Substitutions in a nanobody designed against transcription elongation factor GreA

The starting design is a nanobody modelled on the bacterial protein GreA, sitting mainly against the target's strands. Residues are numbered sequentially along each chain, not by an antibody scheme. All structures and binding outcomes here are computed predictions rather than lab measurements.

Target sequence: MTEGMTLLLDKGDLLQSIIAKLNHDLDVIFTAARTAHEAATHEENQPDNKYDTLALEASYVAQGQANRASDIRQAIEVYKQLGSLPLDDESIRLTALVTLEAEDGTTKVIFIGPTEGGLKVDVAGTEVVVITPASPLGRELIGKSVGDTVEMTTACYEIVAVC

Starting nanobody: QVQLVESGGGLVQPGGSLRLSCAASGIFGTVLYMGWYRQAPGKQRELVARSYSPTRLKYADSVKGRFTISRDNDKSTVYLQMNSLKPEDTAVYYCNILVRPPGTLPFEKSWGQGTQVTVSS

Computed backbone of the complex, before any changes:
Amino acid sequence: MTEGMTLLLDKGDLLQSIIAKLNHDLDVIFTAARTAHEAATHEENQPDNKYDTLALEASYVAQGQANRASDIRQAIEVYKQLGSLPLDDESIRLTALVTLEAEDGTTKVIFIGPTEGGLKVDVAGTEVVVITPASPLGRELIGKSVGDTVEMTTACYEIVAVC
Amino acid sequence: QVQLVESGGGLVQPGGSLRLSCAASGIFGTVLYMGWYRQAPGKQRELVARSYSPTRLKYADSVKGRFTISRDNDKSTVYLQMNSLKPEDTAVYYCNILVRPPGTLPFEKSWGQGTQVTVSS
């Protein structure tokens, strides 16, 4: 029981860390959106004869931040429903936690997630990068297994663990 | 702090056999793989064989069918049985391990000191 589960990054802890990171980002984005909204509606930035460009730009920023906040809320719900799905070391698919080794010997830890590709979370001191199946690296990883090679334009990796 | 000790190298005639051993100590965590690399003078170190599990093995094309990697589950020892040796197999052979420790500790990659294999008549 302890050999693989205890010594691998716990997927449950990873999912909780992803959700925590998204909640944090949501708070940051929401704060930025409120600040931009307050600037857009501030008395000295209200429309007058010249049509204040600063207020219009702040309003567009506020809308953009609100839209991103909505996307993050959706992503949080997606990750909450995803659950902890163990992958018993076979083909890489959605929810796989993949360890790659580069030619220089460095390692990368990748989680194949349904959304929020590019998200970086720190789990027990290890940085995990979320990628989606549709991303360039995701497309190369899906269907592969431990021992296979992944050739990217800038680097070549070997898959050394999947769970 | 994984330490690897290789043994079994030596001088052998073409067509001969050698069995390399690599004993690992100080493992704290899960072994992701153990394997063998080799480096001939003036060349880059190259993969010879890796064992990810008893059934998940990888070999360089140049050694398939001649070399067999195996692992003693209880003793953290990996072996390389080298048959039908050729002069081109002459190199220093290095044992290598990748370990995922528990918790927040970083992955540990370690190499042995190397053992010389010379195939010469």

The target's Glu101 takes a hydrogen bond from the binder's Tyr33 (CDR1) and salt bridges from Arg50 (CDR2) and Lys109 (CDR3). Its Glu158 pairs with the binder's Arg50 and Lys58 and hydrogen bonds to Tyr52, all in CDR2. Nearby, the binder's Tyr33, Tyr52 and Leu98 cover the target's Val160.

The first trial combines Y33H, R56D and K58R, and the variant ranks far below the starting design for predicted binding. It has no reliable pose, so only the old contacts offer clues. Binder Tyr33 held target Glu101, while binder Arg56 and Lys58 bonded to the backbone at target Val146 and Gly147. Histidine has less reach than tyrosine, and aspartate brings negative charge toward an acidic surface, so either could contribute.

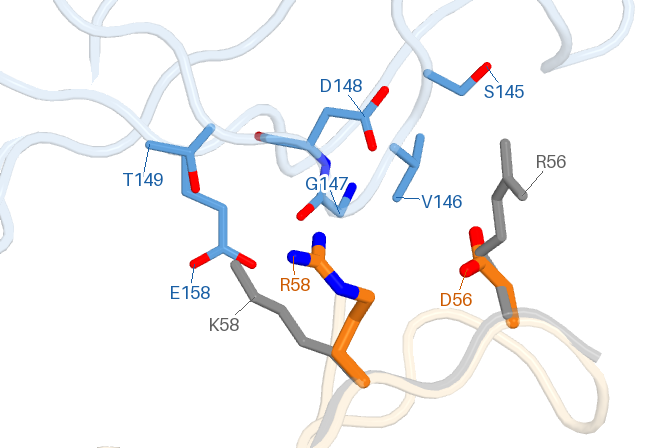
K58R and R56D laid onto the earlier pose near target Val146, Gly147 and Glu158, with old side chains gray, new ones orange and target residues blue. Each close-up shows one of several predicted models, with close polar atoms joined by dashes; only those that persist from model to model count as bonds in the text.

Scoring T30E, P54E and P106I suggests better binding, and all three are carried forward. Binder position 30 in CDR1 gives up its contact with target Leu7, position 54 in CDR2 has no lasting contact before or after, and the new Ile106 in CDR3 only grazes target Ala124. These contacts don't explain the gain.

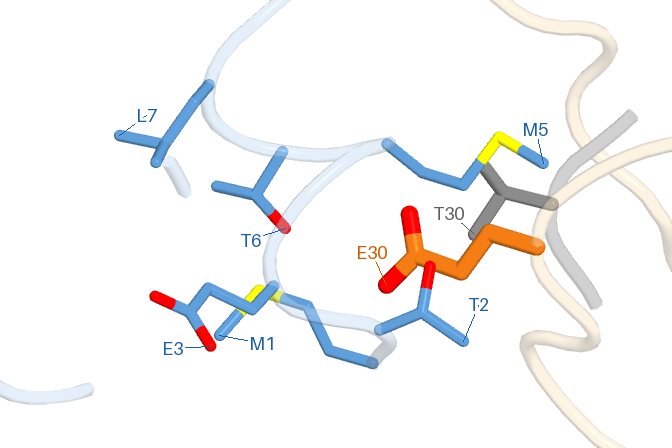
T30E beside target Met5, Thr6 and Leu7.

For predicted binding, Y33H with R56W and I106Y is very harmful. The model cannot place this variant with confidence. The binder again loses Tyr33, while bulky rings replace Arg56, which lay against target Val146, and the lightly engaged Ile106. Y33H is shared with the first trial, which makes it a suspect, though it is not isolated.

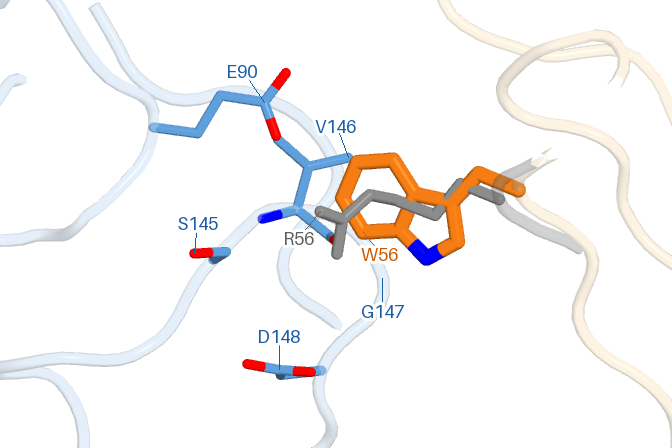
R56W laid onto the earlier pose near target Glu90, Ser145 and Val146.

Against the best design so far, the CDR3 variant L105F, I106L and F107W ranks much lower for predicted binding. No dependable pose emerges. Binder Leu105 had nestled against target Leu9, Leu97 and Val123, and binder Phe107 against target Thr99 and Val109. Enlarging both may crowd the loop even though it stays hydrophobic.

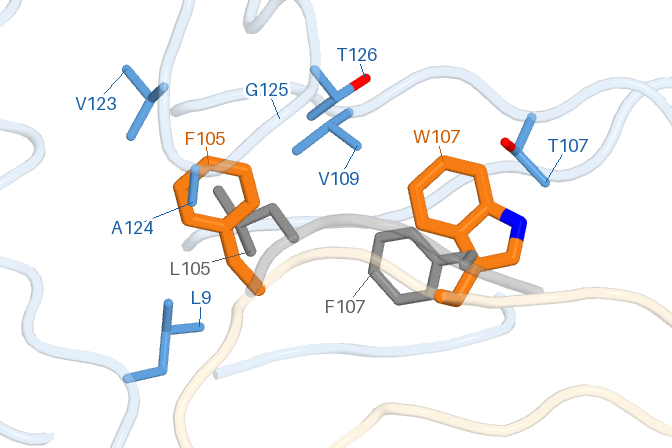
L105F and F107W laid onto the earlier pose near target Leu9, Val109 and Val123.

Scoring R56Y, P102S and K109G suggests far poorer binding. The pose is uncertain. Binder Pro102 had no regular target contact, but Lys109 both paired with target Glu101 and bonded to the backbone of target Gly105, which a glycine has no side chain to do. Together with the loss of Arg56, this strips two positive charges from the interface.

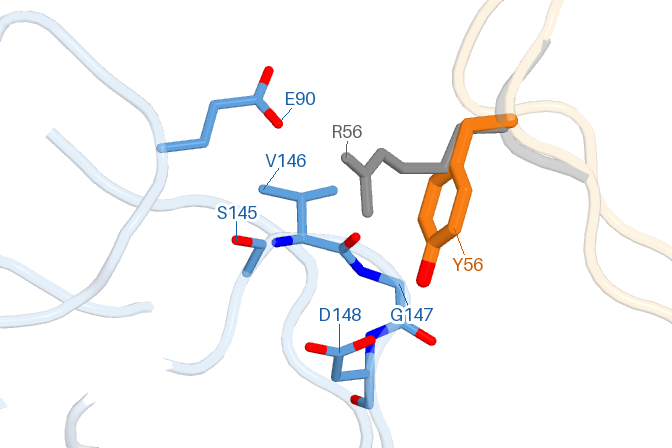
R56Y laid onto the earlier pose near target Glu90, Ser145 and Val146.

Y52F with F107Y is predicted to be very harmful to binding. Chemically it only removes one hydroxyl and adds another, yet no convincing pose remains. Binder Tyr52 had hydrogen bonded to target Glu158, which the phenylalanine ring cannot do, and the new hydroxyl at binder position 107 may fit poorly by target Thr99 and Val109.

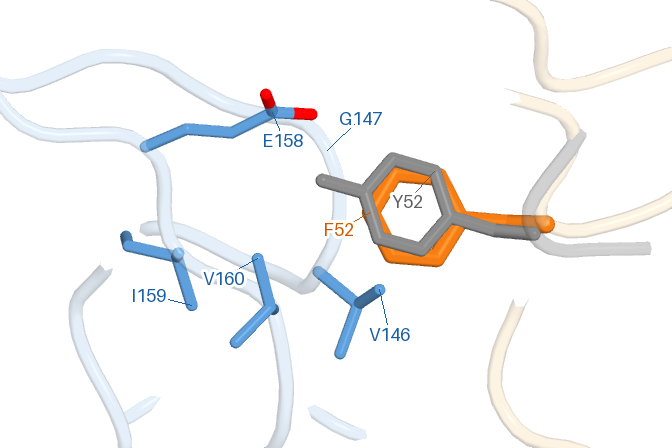
Y52F beside target Val146, Glu158 and Val160.

The Y52L and I106Y variant ranks far below the best design so far in predicted binding. Its placement is also unresolved. Leucine lacks both the hydroxyl and the flat ring that binder Tyr52 laid across target Val146, Gly147 and Val160. That seems a greater loss than Ile106's faint contact, although the added bulk at binder position 106 could also matter.

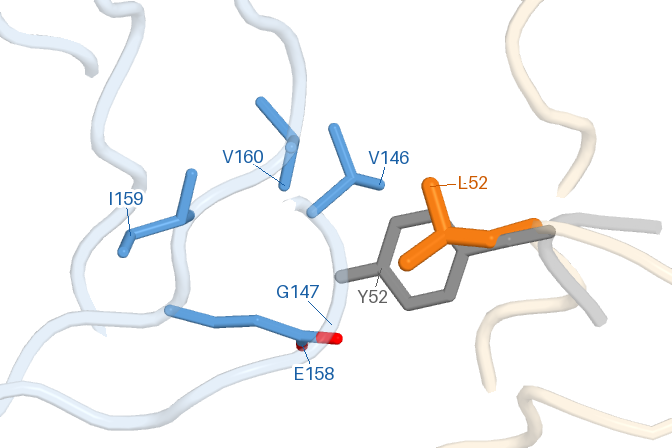
Y52L beside target Val146, Gly147, Glu158 and Val160.

Scoring R100L with F107I, both in CDR3, points to much weaker binding. There is no trustworthy pose to inspect. Binder Arg100 only brushed target Leu9, and branched isoleucine may sit differently from Phe107 on target Thr99 and Val109, but the old contacts don't settle the cause.

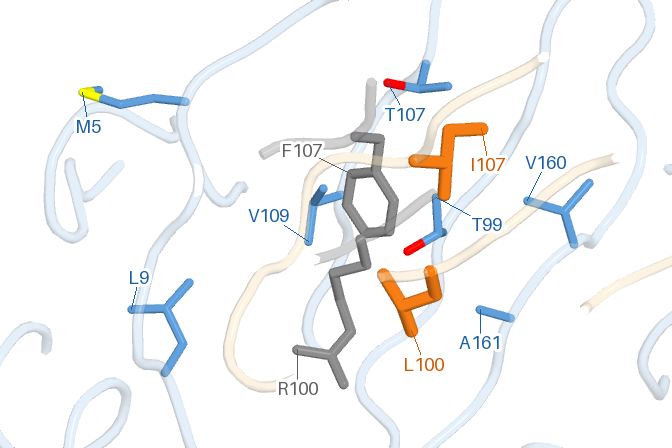
F107I and R100L near target Leu9, Thr99 and Val109.

For predicted binding, V99I with R100Q is beneficial, and the pair joins the best design so far. Binder position 99 has no persistent target contact in either form, and Gln100 drops the arginine's light touch on target Leu9. Any effect is presumably indirect, perhaps through the shape of CDR3.

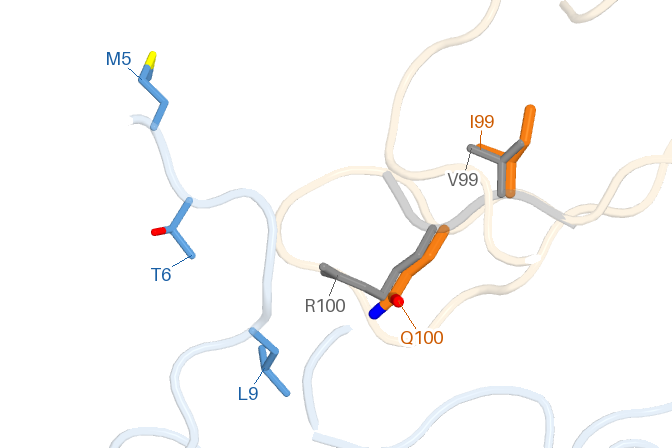
R100Q and V99I near target Met5, Thr6 and Leu9.

Compared with that design, the L32R and F107K variant ranks much lower for predicted binding. The nanobody shifts. In CDR1, Leu32 had rested on target Ala161, whereas Arg32 bonds to the backbone of target Val162. Binder Lys107 moves to Ala161, leaving target Thr99, Thr107 and Val109. Binder Leu105 also loses its contacts with target Ala124 and Thr126, so the two long, charged side chains may be unsettling CDR3.

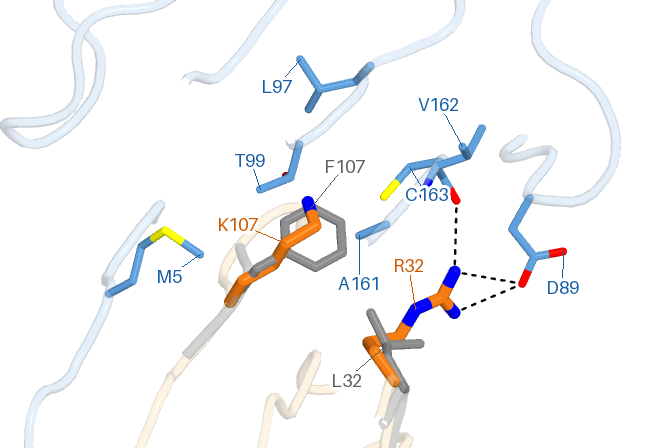
F107K and L32R near target Thr99, Ala161 and Val162, with the old binder laid onto the new pose.

Scoring R56K with F107S suggests better binding, and both are kept. Binder Arg56 had a salt bridge to target Glu90 and contacts with Val146, while Lys56 hydrogen bonds to target Ser145 instead. Binder Ser107 still touches target Thr107 but no longer Thr99 or Val109. The lost contacts don't account for a gain, and neither substitution can be credited alone, but this design evidently does without an aromatic ring at 107.

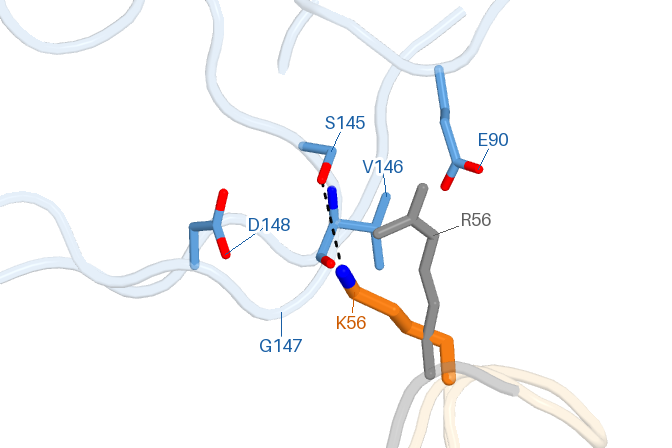
R56K beside target Glu90, Ser145 and Val146.

For predicted binding, L105S with I106L is harmful. Binder Leu105 had lain against target Leu97, Val109, Ala124 and Thr126, with a backbone hydrogen bond to Ala124, and Ile106 against target Gly125. In the shifted pose, Ser105 meets target Leu9, Asp10 and Lys11, and Leu106 also turns to Leu9. Binder Tyr37 and Gln44 gain hydrogen bonds, but these apparently don't make up for leaving a largely hydrophobic patch.

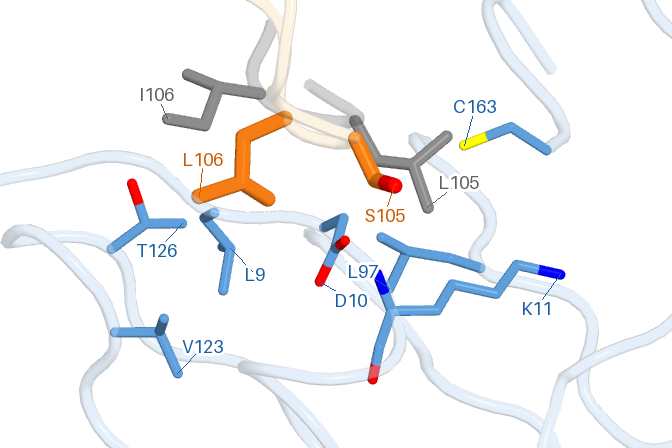
L105S and I106L near target Leu9, Asp10, Lys11 and Leu97, with the old binder laid onto the new pose.

Set against the best design so far, the Y33F and R50H variant ranks far lower for predicted binding. Binder Phe33 stays on target Val160 but loses Glu101. Binder His50 offers target Glu101 and Glu158 hydrogen bonds where arginine made salt bridges. The pose moves, and although binder Tyr37 picks up Glu101, Lys58 loses its salt bridge to Glu158. A short, mostly neutral histidine is probably a poor partner for two carboxylates.

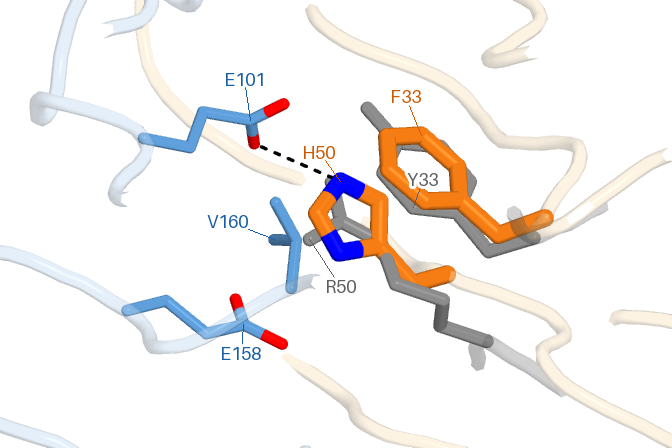
R50H and Y33F beside target Glu101, Glu158 and Val160.

Scoring Y33W with Y52V suggests far poorer binding. The model finds no firm placement. Both binder tyrosines had combined a hydrogen bond to a target glutamate with a ring on target Val160. Tryptophan is bulkier and puts its donor elsewhere, while valine is short and has no side-chain donor.

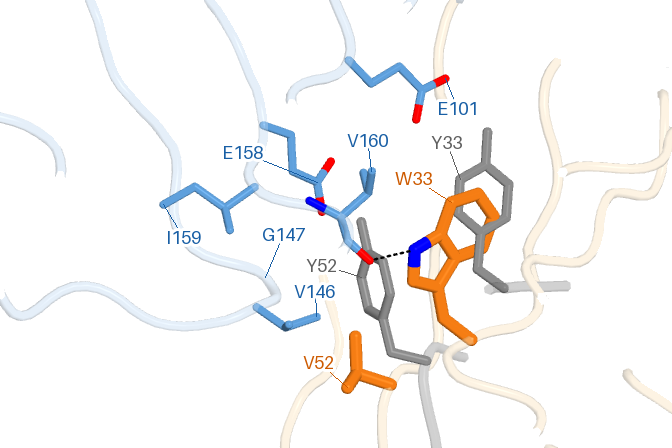
Y52V and Y33W near target Glu101, Glu158 and Val160.

S107G with K109P is predicted to be very harmful to binding. Binder Gly107 trades serine's packing on target Thr107 for a backbone hydrogen bond. Binder Pro109 merely skims target Gly105, losing lysine's bond there and its salt bridge to target Glu101. Binder Leu105 also lets go of target Leu97 and Ala124, which suggests that the flexible glycine and rigid proline reshape the loop.

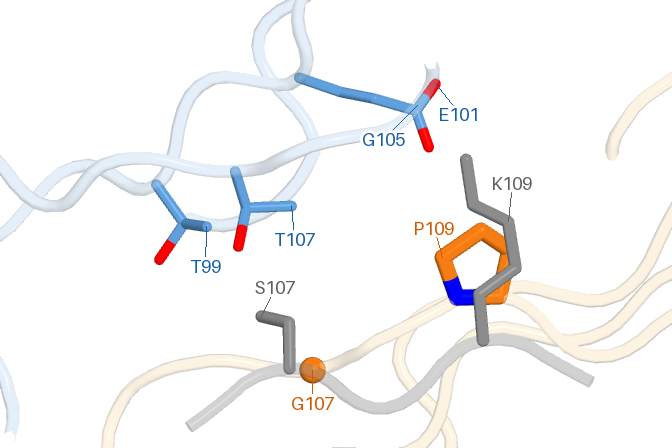
K109P and S107G beside target Glu101, Gly105 and Thr107.

The R50W and L98F variant ranks far below the best design so far for predicted binding. It yields no credible pose. Tryptophan cannot replace the salt bridges from binder Arg50 to target Glu101 and Glu158, and phenylalanine may be too large where binder Leu98 met target Val160.

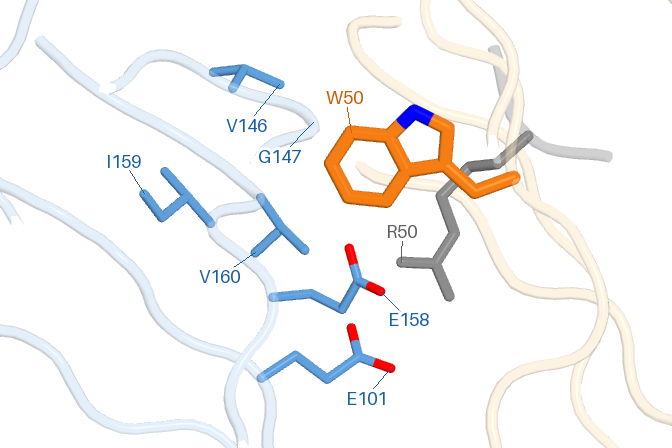
R50W near target Glu101, Glu158 and Val160.

The best design overall carries T30E, P54E, R56K, V99I, R100Q, P106I and F107S. Its predicted binding is far better than the starting design's, and its modelled interface is confident.

Final nanobody: QVQLVESGGGLVQPGGSLRLSCAASGIFGEVLYMGWYRQAPGKQRELVARSYSETKLKYADSVKGRFTISRDNDKSTVYLQMNSLKPEDTAVYYCNILIQPPGTLISEKSWGQGTQVTVSS

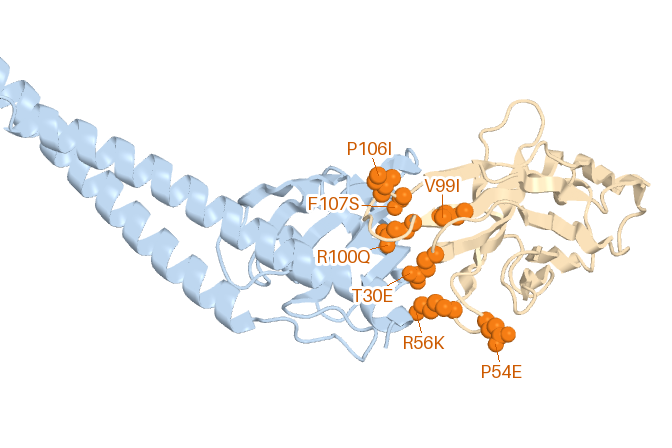
The final complex, with the target pale blue, the binder pale orange and side chains that differ from the start as orange spheres.

The predictions favor a binder that meets the target's Glu101 and Glu158 with positive charge and hydrogen bond donors: Arg50 bridging both, Lys109 and Tyr33 on Glu101, and Lys58 and Tyr52 on Glu158. They also favor keeping the two tyrosine rings and Leu98 over target Val160, Leu32 on target Ala161, and Leu105 on the target patch around Leu97, Val109 and Ala124. Toward the edges, the preferred design has lysine at binder position 56, isoleucine at 106 and serine at 107.

Because substitutions always came in groups, these preferences are inferences. On that basis, the predictions argue against replacing either tyrosine even with another aromatic residue, removing the charge at binder positions 50 or 109, putting an acid or a large ring at 56, and swapping Leu105 for something bulkier or polar.